# Fitting a nanobody to a recombinase surface

A binder for this site has to cover greasy side chains while accommodating the charged ones beside them. The target, a Bacillota recombinase or possibly one domain of it, presents helical valines, leucine and phenylalanines among lysines, arginine and acidic residues. The binder is a 121-residue nanobody (VHH).

Target sequence: MFYKAFVEAYNAVVEKNEHFRTKWKEELESDDVLIKVTAKRFIGIFKDATIIEEFDVVLFFKVVEKIIALNEGFLIVSLLDGTEIEIE

Starting nanobody: QVQLVESGGGLVQAGGSLRLSCAASGYVRKIIYAGWFRQAPGKEREGVAAMDVDTGETLYADSVKGRFTISRDKGKNTVYLQMDSLKPEDTATYYCAAKVLMLDGTAGLHWGQGTQVTVSS

The two are predicted to dock like this:
Amino acid sequence: MFYKAFVEAYNAVVEKNEHFRTKWKEELESDDVLIKVTAKRFIGIFKDATIIEEFDVVLFFKVVEKIIALNEGFLIVSLLDGTEIEIE
Amino acid sequence: QVQLVESGGGLVQAGGSLRLSCAASGYVRKIIYAGWFRQAPGKEREGVAAMDVDTGETLYADSVKGRFTISRDKGKNTVYLQMDSLKPEDTATYYCAAKVLMLDGTAGLHWGQGTQVTVSS
Repeated sequence: MFYKAFVEAYNAVVEKNEHFRTKWKEELESDDVLIKVTAKRFIGIFKDATIIEEFDVVLFFKVVEKIIALNEGFLIVSLLDGTEIEIE
Repeated sequence: QVQLVESGGGLVQAGGSLRLSCAASGYVRKIIYAGWFRQAPGKEREGVAAMDVDTGETLYADSVKGRFTISRDKGKNTVYLQMDSLKPEDTATYYCAAKVLMLDGTAGLHWGQGTQVTVSS
């Protein structure tokens, strides 16, 4: 259940790669060293990434902060860089 | 809950060295990222150093590059800041901050309370 939510959220980021790469490149100029190092990780992970079909526990712990259950069956996948992806 | 505790601060002569420690305790599985920040009186808090614990990648503010080294202890959930060739302008309260993987599988950002470093001429 949460495993499918991760797969969908990860693939949404892969599919919008140019949008997210722009975000992370801007974050490389941050005065906050934790924002910078997180952006470097995400640029590295997603640079040559392709969609995945099954849950990958190693990827999960590299990118996911938490998964939040909302009312009405929606989930939010919150990533370590602050990105939130809503999954139905 | 997670607690970050800094130690190792103190008073030191210019040119001297100090080693700061940041220990994560409580409901902790591991440190994901760690950073050191500092704030001098009347100034904004600034980032000093950071480390991606998984890849080992480090980064530093230009003002400390070549003098400060961030490192980790794999067995203790502890991060260090080795500060060499200290200058009076390094005087500040130093804070550890970390994204920590908790035992319930979620991650979160935590801050320490800070440790004072004073460098005299």

Numbering runs sequentially along each chain and follows no antibody scheme. All structures and binding effects are computed estimates, untested by experiment. Each round mutates the current lead, the best design so far, and is judged against it.

## Round 1: A50V

Ala50, in the binder's CDR2, rests against target Val33 and Val37. A50V brings a steep decline in predicted affinity. The variant cannot be placed reliably on the target, perhaps because two extra methyl groups crowd a close fit against the helix. The starting design remains the lead.

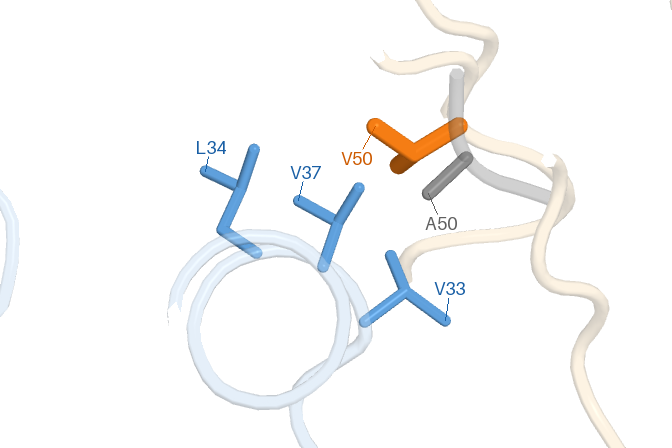
A50V near target Val33, Leu34 and Val37, with the old side chain gray, the new one orange and target residues blue. Here and below, any dashes link polar atoms that lie close in one sampled model; the discussion ignores those that don't recur across predictions.

## Round 2: Y33W

Tyr33, in CDR1, lies against target Val37, Thr38, Arg41 and Leu80 and hydrogen-bonds to Arg41. Y33W pushes predicted binding sharply downward. No dependable complex emerges, and the double ring may simply be too large for this space. Tyrosine stays.

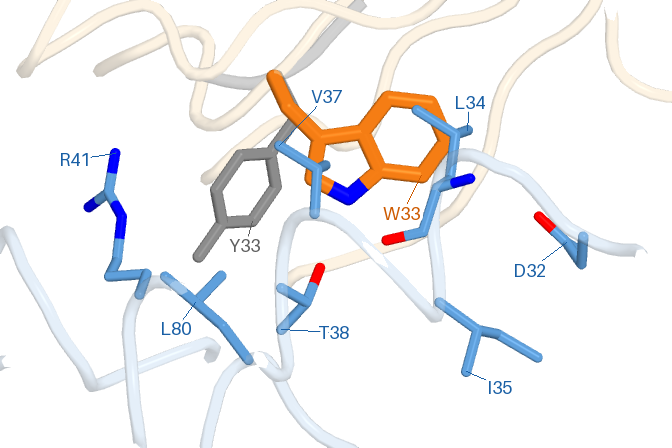
Y33W, overlaid on the earlier pose, with target Val37, Thr38, Arg41 and Leu80.

## Round 3: Y33K and A98V

Lysine replaces the same tyrosine, and valine replaces CDR3 Ala98, which grazes target Leu34. Swapped into the current lead, the pair severely impairs modeled binding and is dropped. The binding geometry is uncertain. Losing the ring and putting a positive charge near target Arg41 could both hurt, though A98V may contribute.

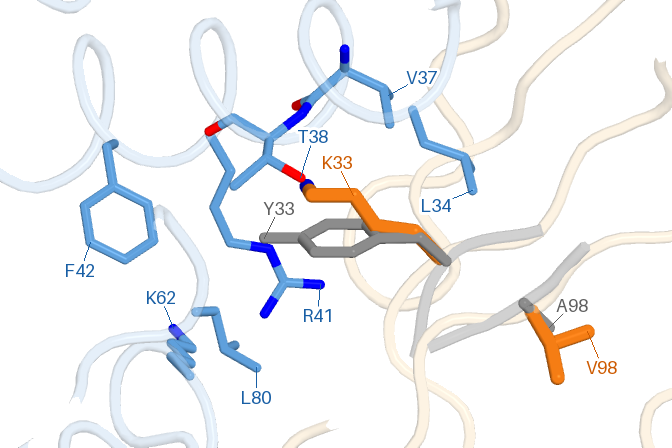
Y33K and A98V, overlaid on the earlier pose, with target Leu34, Val37, Arg41 and Leu80.

## Round 4: D54Q, L59Y and L109V

In CDR2, Asp54 forms a salt bridge with target Arg41, and Leu59 covers target Val33, Lys36, Val37 and Lys40. CDR3 Leu109 brushes target Leu34. The three mutations greatly weaken predicted binding and are discarded. With no trustworthy structure, the lost charge and the bulkier tyrosine are plausible causes that cannot be separated.

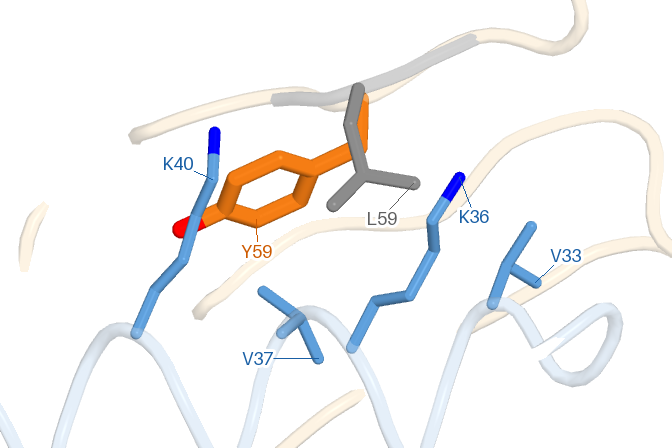
L59Y, overlaid on the earlier pose, with target Val33, Lys36, Val37 and Lys40.

## Round 5: K99S

CDR3 Lys99 pairs with target Glu65 and hydrogen-bonds to the backbone of target Leu80. Predicted affinity falls far below the current lead with K99S, and no convincing binding mode appears. Serine is uncharged and probably too short to reach either partner. Lysine is retained.

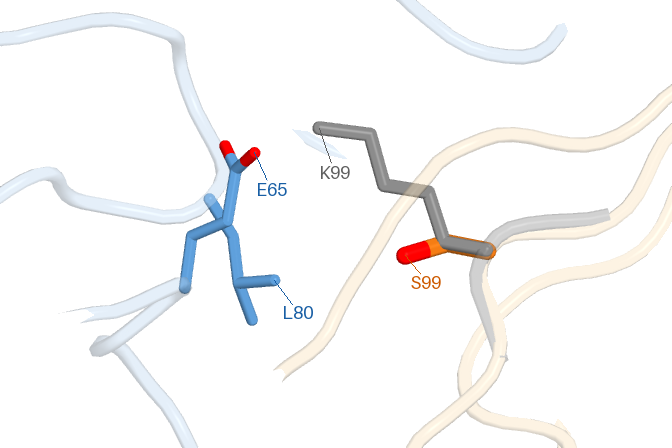
K99S, overlaid on the earlier pose, with target Glu65 and Leu80.

## Round 6: Y33T, A50S and L59K

Binder Tyr33, Ala50 and Leu59 all touch target Val37 and its helical neighbors. Replacing them together drives predicted binding steeply down and leaves the complex poorly defined. Three polar side chains presumably make a poor cover for the valines, and the new lysine would approach target Lys36 and Lys40. None is kept.

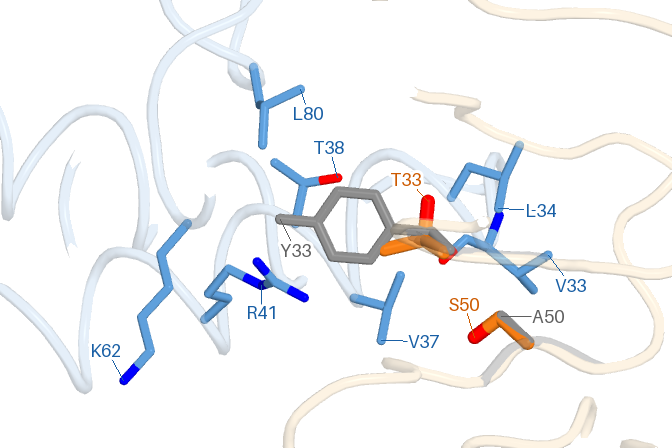
Y33T and A50S, overlaid on the earlier pose, with target Val33, Val37, Arg41 and Leu80.

## Round 7: E57T

CDR2 Glu57 lies along target Lys40 and forms a salt bridge with it. Introduced into the current lead, E57T boosts predicted binding. Threonine only skims target Val37 and Lys40, so the contacts do not explain the gain. Possibly the ion pair never repaid the cost of stripping water from its charges. This variant becomes the lead.

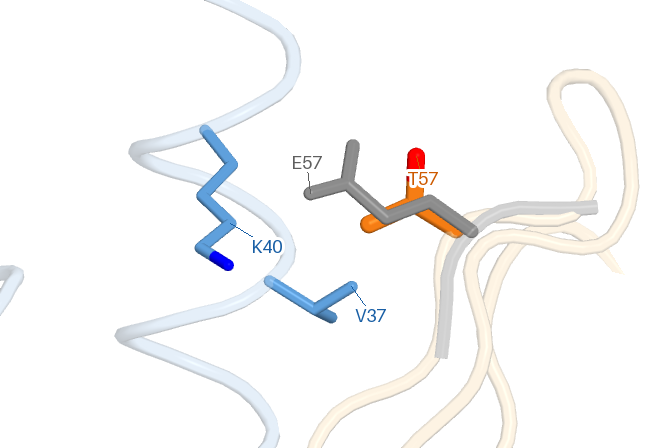
E57T beside target Val37 and Lys40.

## Round 8: A34Y, K99M and T106Y

CDR1 Ala34 lightly touches target Leu34, Lys99 engages target Glu65 and Leu80, and CDR3 Thr106 leans on target Lys66. These mutations weaken modeled binding drastically and are set aside. No reliable arrangement is found. Methionine cannot form the salt bridge, which echoes K99S, but either added ring could also crowd the interface.

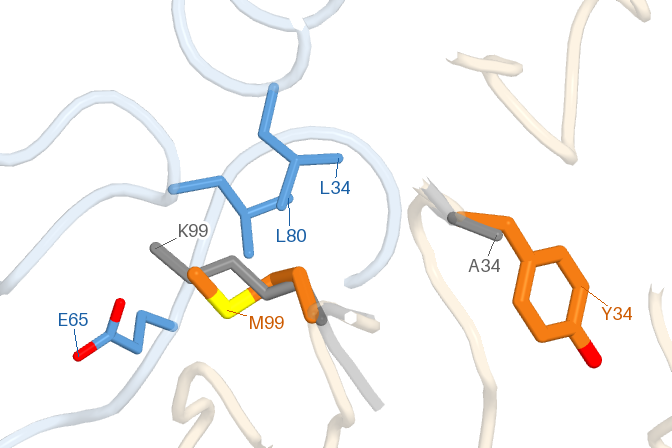
K99M and A34Y, overlaid on the earlier pose, with target Leu34, Glu65 and Leu80.

## Round 9: Y33F, M102L and T106S

Tyr33 supplies its ring contacts and the hydrogen bond to target Arg41, CDR3 Met102 has no persistent partner, and Thr106 meets target Lys66. Predicted affinity improves over the current lead, and all three mutations carry forward.

Phe33 keeps the contacts with target Val37, Thr38, Arg41 and Leu80 without the hydrogen bond, suggesting that the ring matters more than the hydroxyl. Leu102 makes no lasting contact, and Ser106 grazes target Glu65 and Lys66. No single mutation can take the credit.

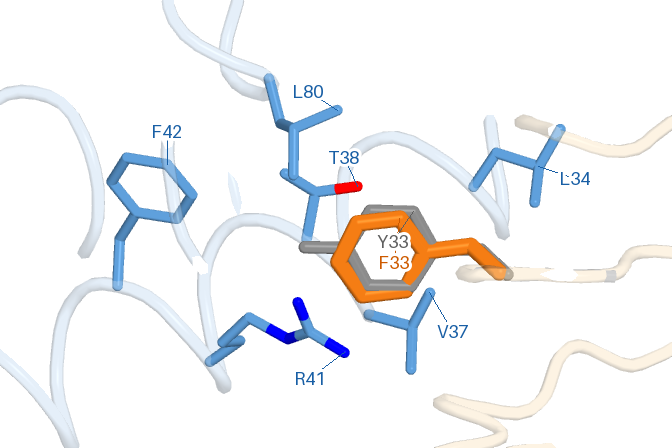
Y33F among target Val37, Thr38, Arg41 and Leu80.

## Round 10: I32L and G105L

CDR1 Ile32 sits against target Leu80, while CDR3 Gly105 brushes target Phe60 and Phe61. The pair nudges out no gain: predicted binding goes down, and the lead stands.

Leu32 keeps the Leu80 contact and adds a backbone hydrogen bond to target Arg41, and Leu105 settles against Phe61. Binder Lys99 gains a hydrogen bond to target Thr38 but loses its salt bridge to Glu65, while binder Asp54 parts from Arg41. The broken ion pairs may outweigh the additions.

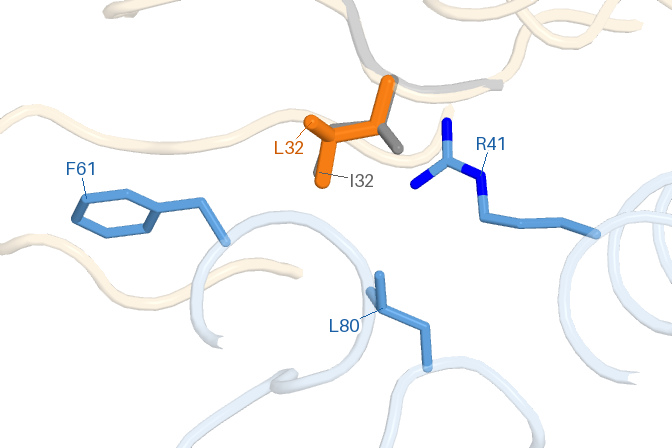
I32L with target Arg41, Phe61 and Leu80.

## Round 11: L101I

CDR3 Leu101 rests on target Phe61. Placed in the current lead, L101I badly impairs predicted binding. Isoleucine still touches Phe61, so the contacts leave the loss unexplained. Branching nearer the backbone might strain the loop. Leucine stays.

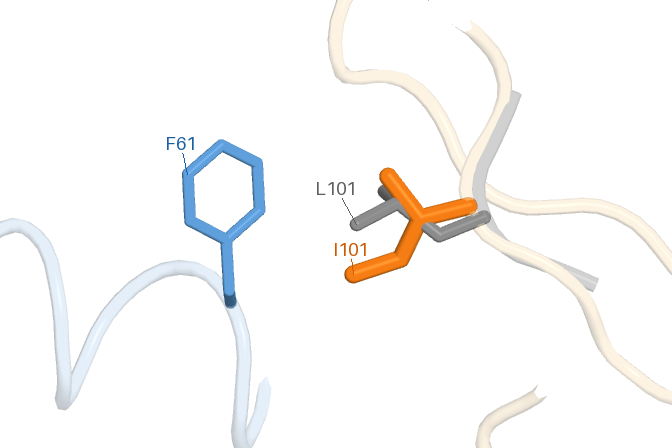
L101I against target Phe61.

## Round 12: A34G and T57K

Binder Ala34 makes slight contact with target Leu34, as Thr57 does with target Val37 and Lys40. The two mutations weaken predicted binding greatly and are not adopted. The variant has no well-defined placement. Lysine could be repelled by Lys40, and glycine could loosen the binder's backbone.

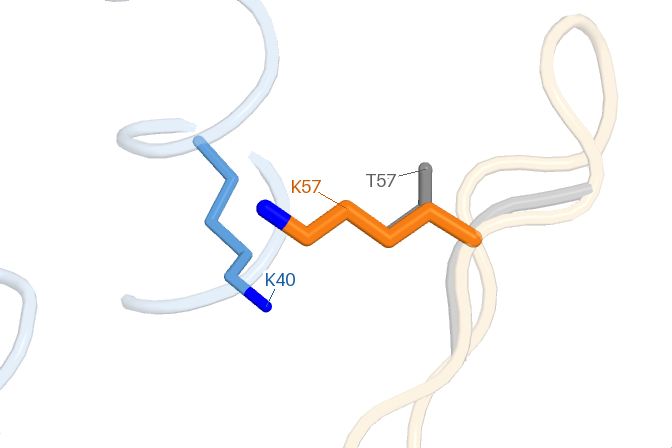
T57K, overlaid on the earlier pose, near target Lys40.

## Round 13: I32D and D54Y

Binder Ile32 contacts target Leu80, and Asp54 nestles against target Arg41 in a salt bridge. Predicted affinity drops steeply with this pair, leaving the lead unchanged.

Asp32 takes over the pairing with Arg41, Tyr54 contacts and hydrogen-bonds to target Lys62, and binder Thr57 closes on target Val37. However, binder Phe33 leaves Leu80 and Lys99 loses target Glu65. The new polar contacts apparently cannot compensate for the disturbed ones.

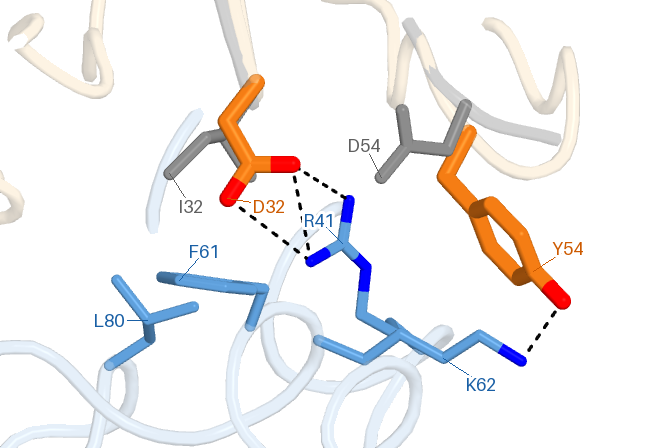
I32D and D54Y with target Arg41, Phe61, Lys62 and Leu80.

## Round 14: L59I

Binder Leu59 spans target Val33, Lys36, Val37 and Lys40. L59I moves predicted binding essentially nowhere. Isoleucine reaches the same residues, and binder Ala50 picks up target Leu34. This stretch of helix seems to accept either aliphatic shape. The lead keeps leucine.

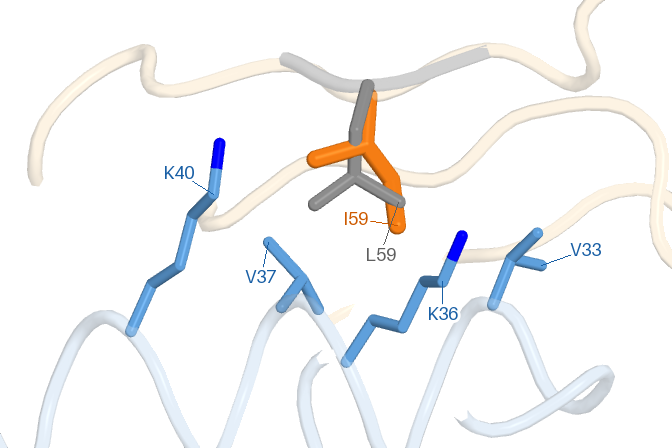
L59I with target Val33, Lys36, Val37 and Lys40.

## Round 15: A97G and S106A

In CDR3, Ala97 grazes target Leu34, and Ser106 grazes target Glu65 and Lys66. Swapped into the current lead, these mutations scarcely alter modeled binding. The same light contacts persist, suggesting that neither the methyl nor the hydroxyl contributes much. Neither mutation is kept.

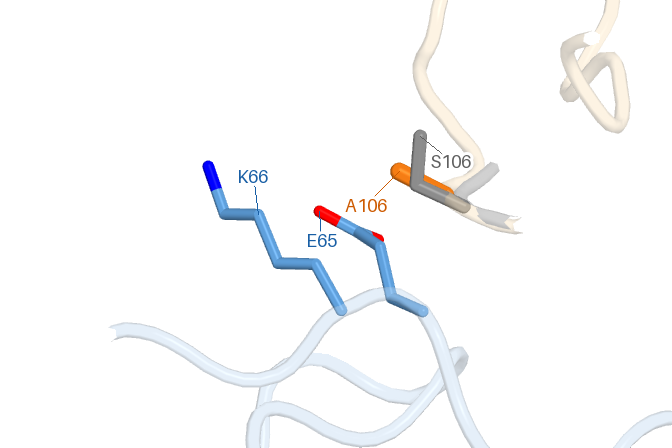
S106A near target Glu65 and Lys66.

## Round 16: G108S and L109D

CDR3 Gly108 has no consistent target contact, and Leu109 only brushes target Leu34. Together the mutations improve predicted binding, giving a new lead.

The contacts do not account for this. Ser108 finds no steady partner, Asp109 lies near the like charge of target Glu65, and binder Lys99 loses its hydrogen bond to the target Leu80 backbone. An effect of either mutation on loop shape is possible.

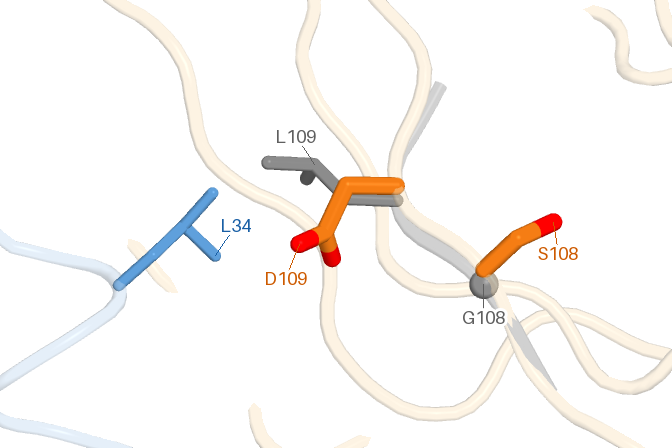
L109D and G108S with target Leu34.

## Round 17: F33A

Binder Phe33 lies among target Val37, Thr38, Arg41 and Leu80. F33A causes a large decline in predicted affinity, so the ring stays.

Alanine just reaches target Leu34 and Val37. Binder Thr57 moves against Val37, and Lys99 gains contacts with Thr38 and the Leu80 backbone but loses Glu65. Binder Phe37, in the framework, and Leu59 separate from target Leu34 and Val33, respectively. The ring appears to hold the wider interface in register.

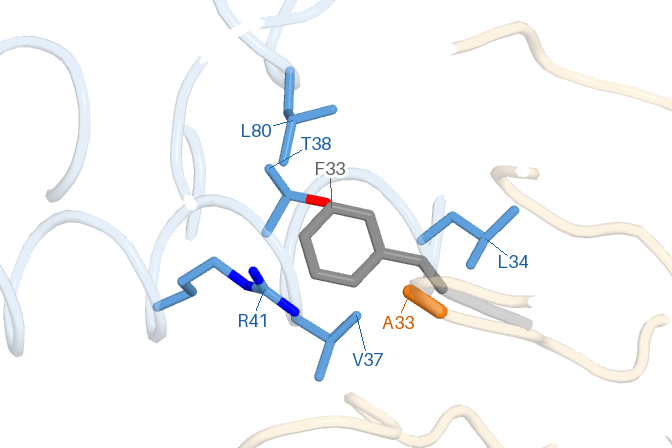
F33A with target Leu34, Val37, Thr38, Arg41 and Leu80.

## Round 18: F33Q, A97Y and G105L

Phe33 makes the same ring contacts, Ala97 skims target Leu34, and Gly105 skims target Phe60, Phe61 and Glu65. These mutations send predicted binding far downward and are dropped.

Gln33 hydrogen-bonds to Thr38, Tyr97 presses against Leu34, and Leu105 meets both phenylalanines. Meanwhile binder Ile32 loses target Leu80, and binder Phe37 loses target Asp32 and Val33. Removing the ring is a likely cause given F33A, though the added bulk may share responsibility.

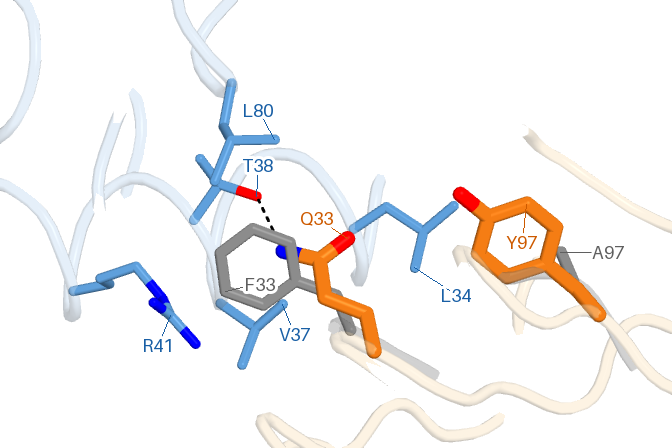
F33Q and A97Y with target Leu34, Val37, Thr38, Arg41 and Leu80.

## What this target wants

The best design overall comes from round 16 and carries Y33F, E57T, M102L, T106S, G108S and L109D. It is predicted to bind far better than the start, with a confidently modeled interface.

Final nanobody: QVQLVESGGGLVQAGGSLRLSCAASGYVRKIIFAGWFRQAPGKEREGVAAMDVDTGTTLYADSVKGRFTISRDKGKNTVYLQMDSLKPEDTATYYCAAKVLLLDGSASDHWGQGTQVTVSS

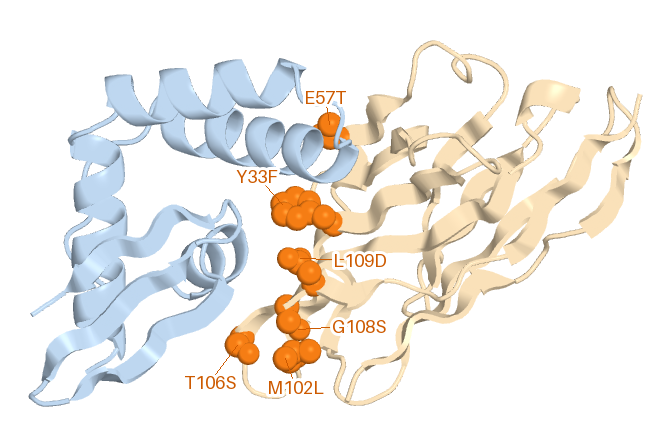
The final complex, with the target pale blue, the binder pale orange and side chains that differ from the start as orange spheres.

The predictions favor a closely fitted hydrophobic center. Binder position 33 suits a single aromatic ring against target Val37, Thr38, Arg41 and Leu80, with phenylalanine in the best design. Position 50 prefers alanine to valine, 59 accepts leucine or isoleucine, and 101 prefers leucine against target Phe61. Binder Ile32 covers target Leu80, and binder Phe37 covers target Asp32, Val33 and Leu34.

Around this center, the favored designs keep binder Lys99 paired with target Glu65, Asp52 and Asp54 paired with target Arg41, and a backbone hydrogen bond from Ala107 to Glu65. Of these, only Lys99 is tested alone. Position 57 does better with neutral threonine than with glutamate, and 106 tolerates small side chains.

The predictions argue against enlarging Ala50, making the ring at 33 larger or removing it, and trading Leu101 for isoleucine. Lysines placed near the target's basic helix also appear only in poorly scoring combinations. New contacts are a weak guide here, since variants that gain them while losing established ones repeatedly fare worse.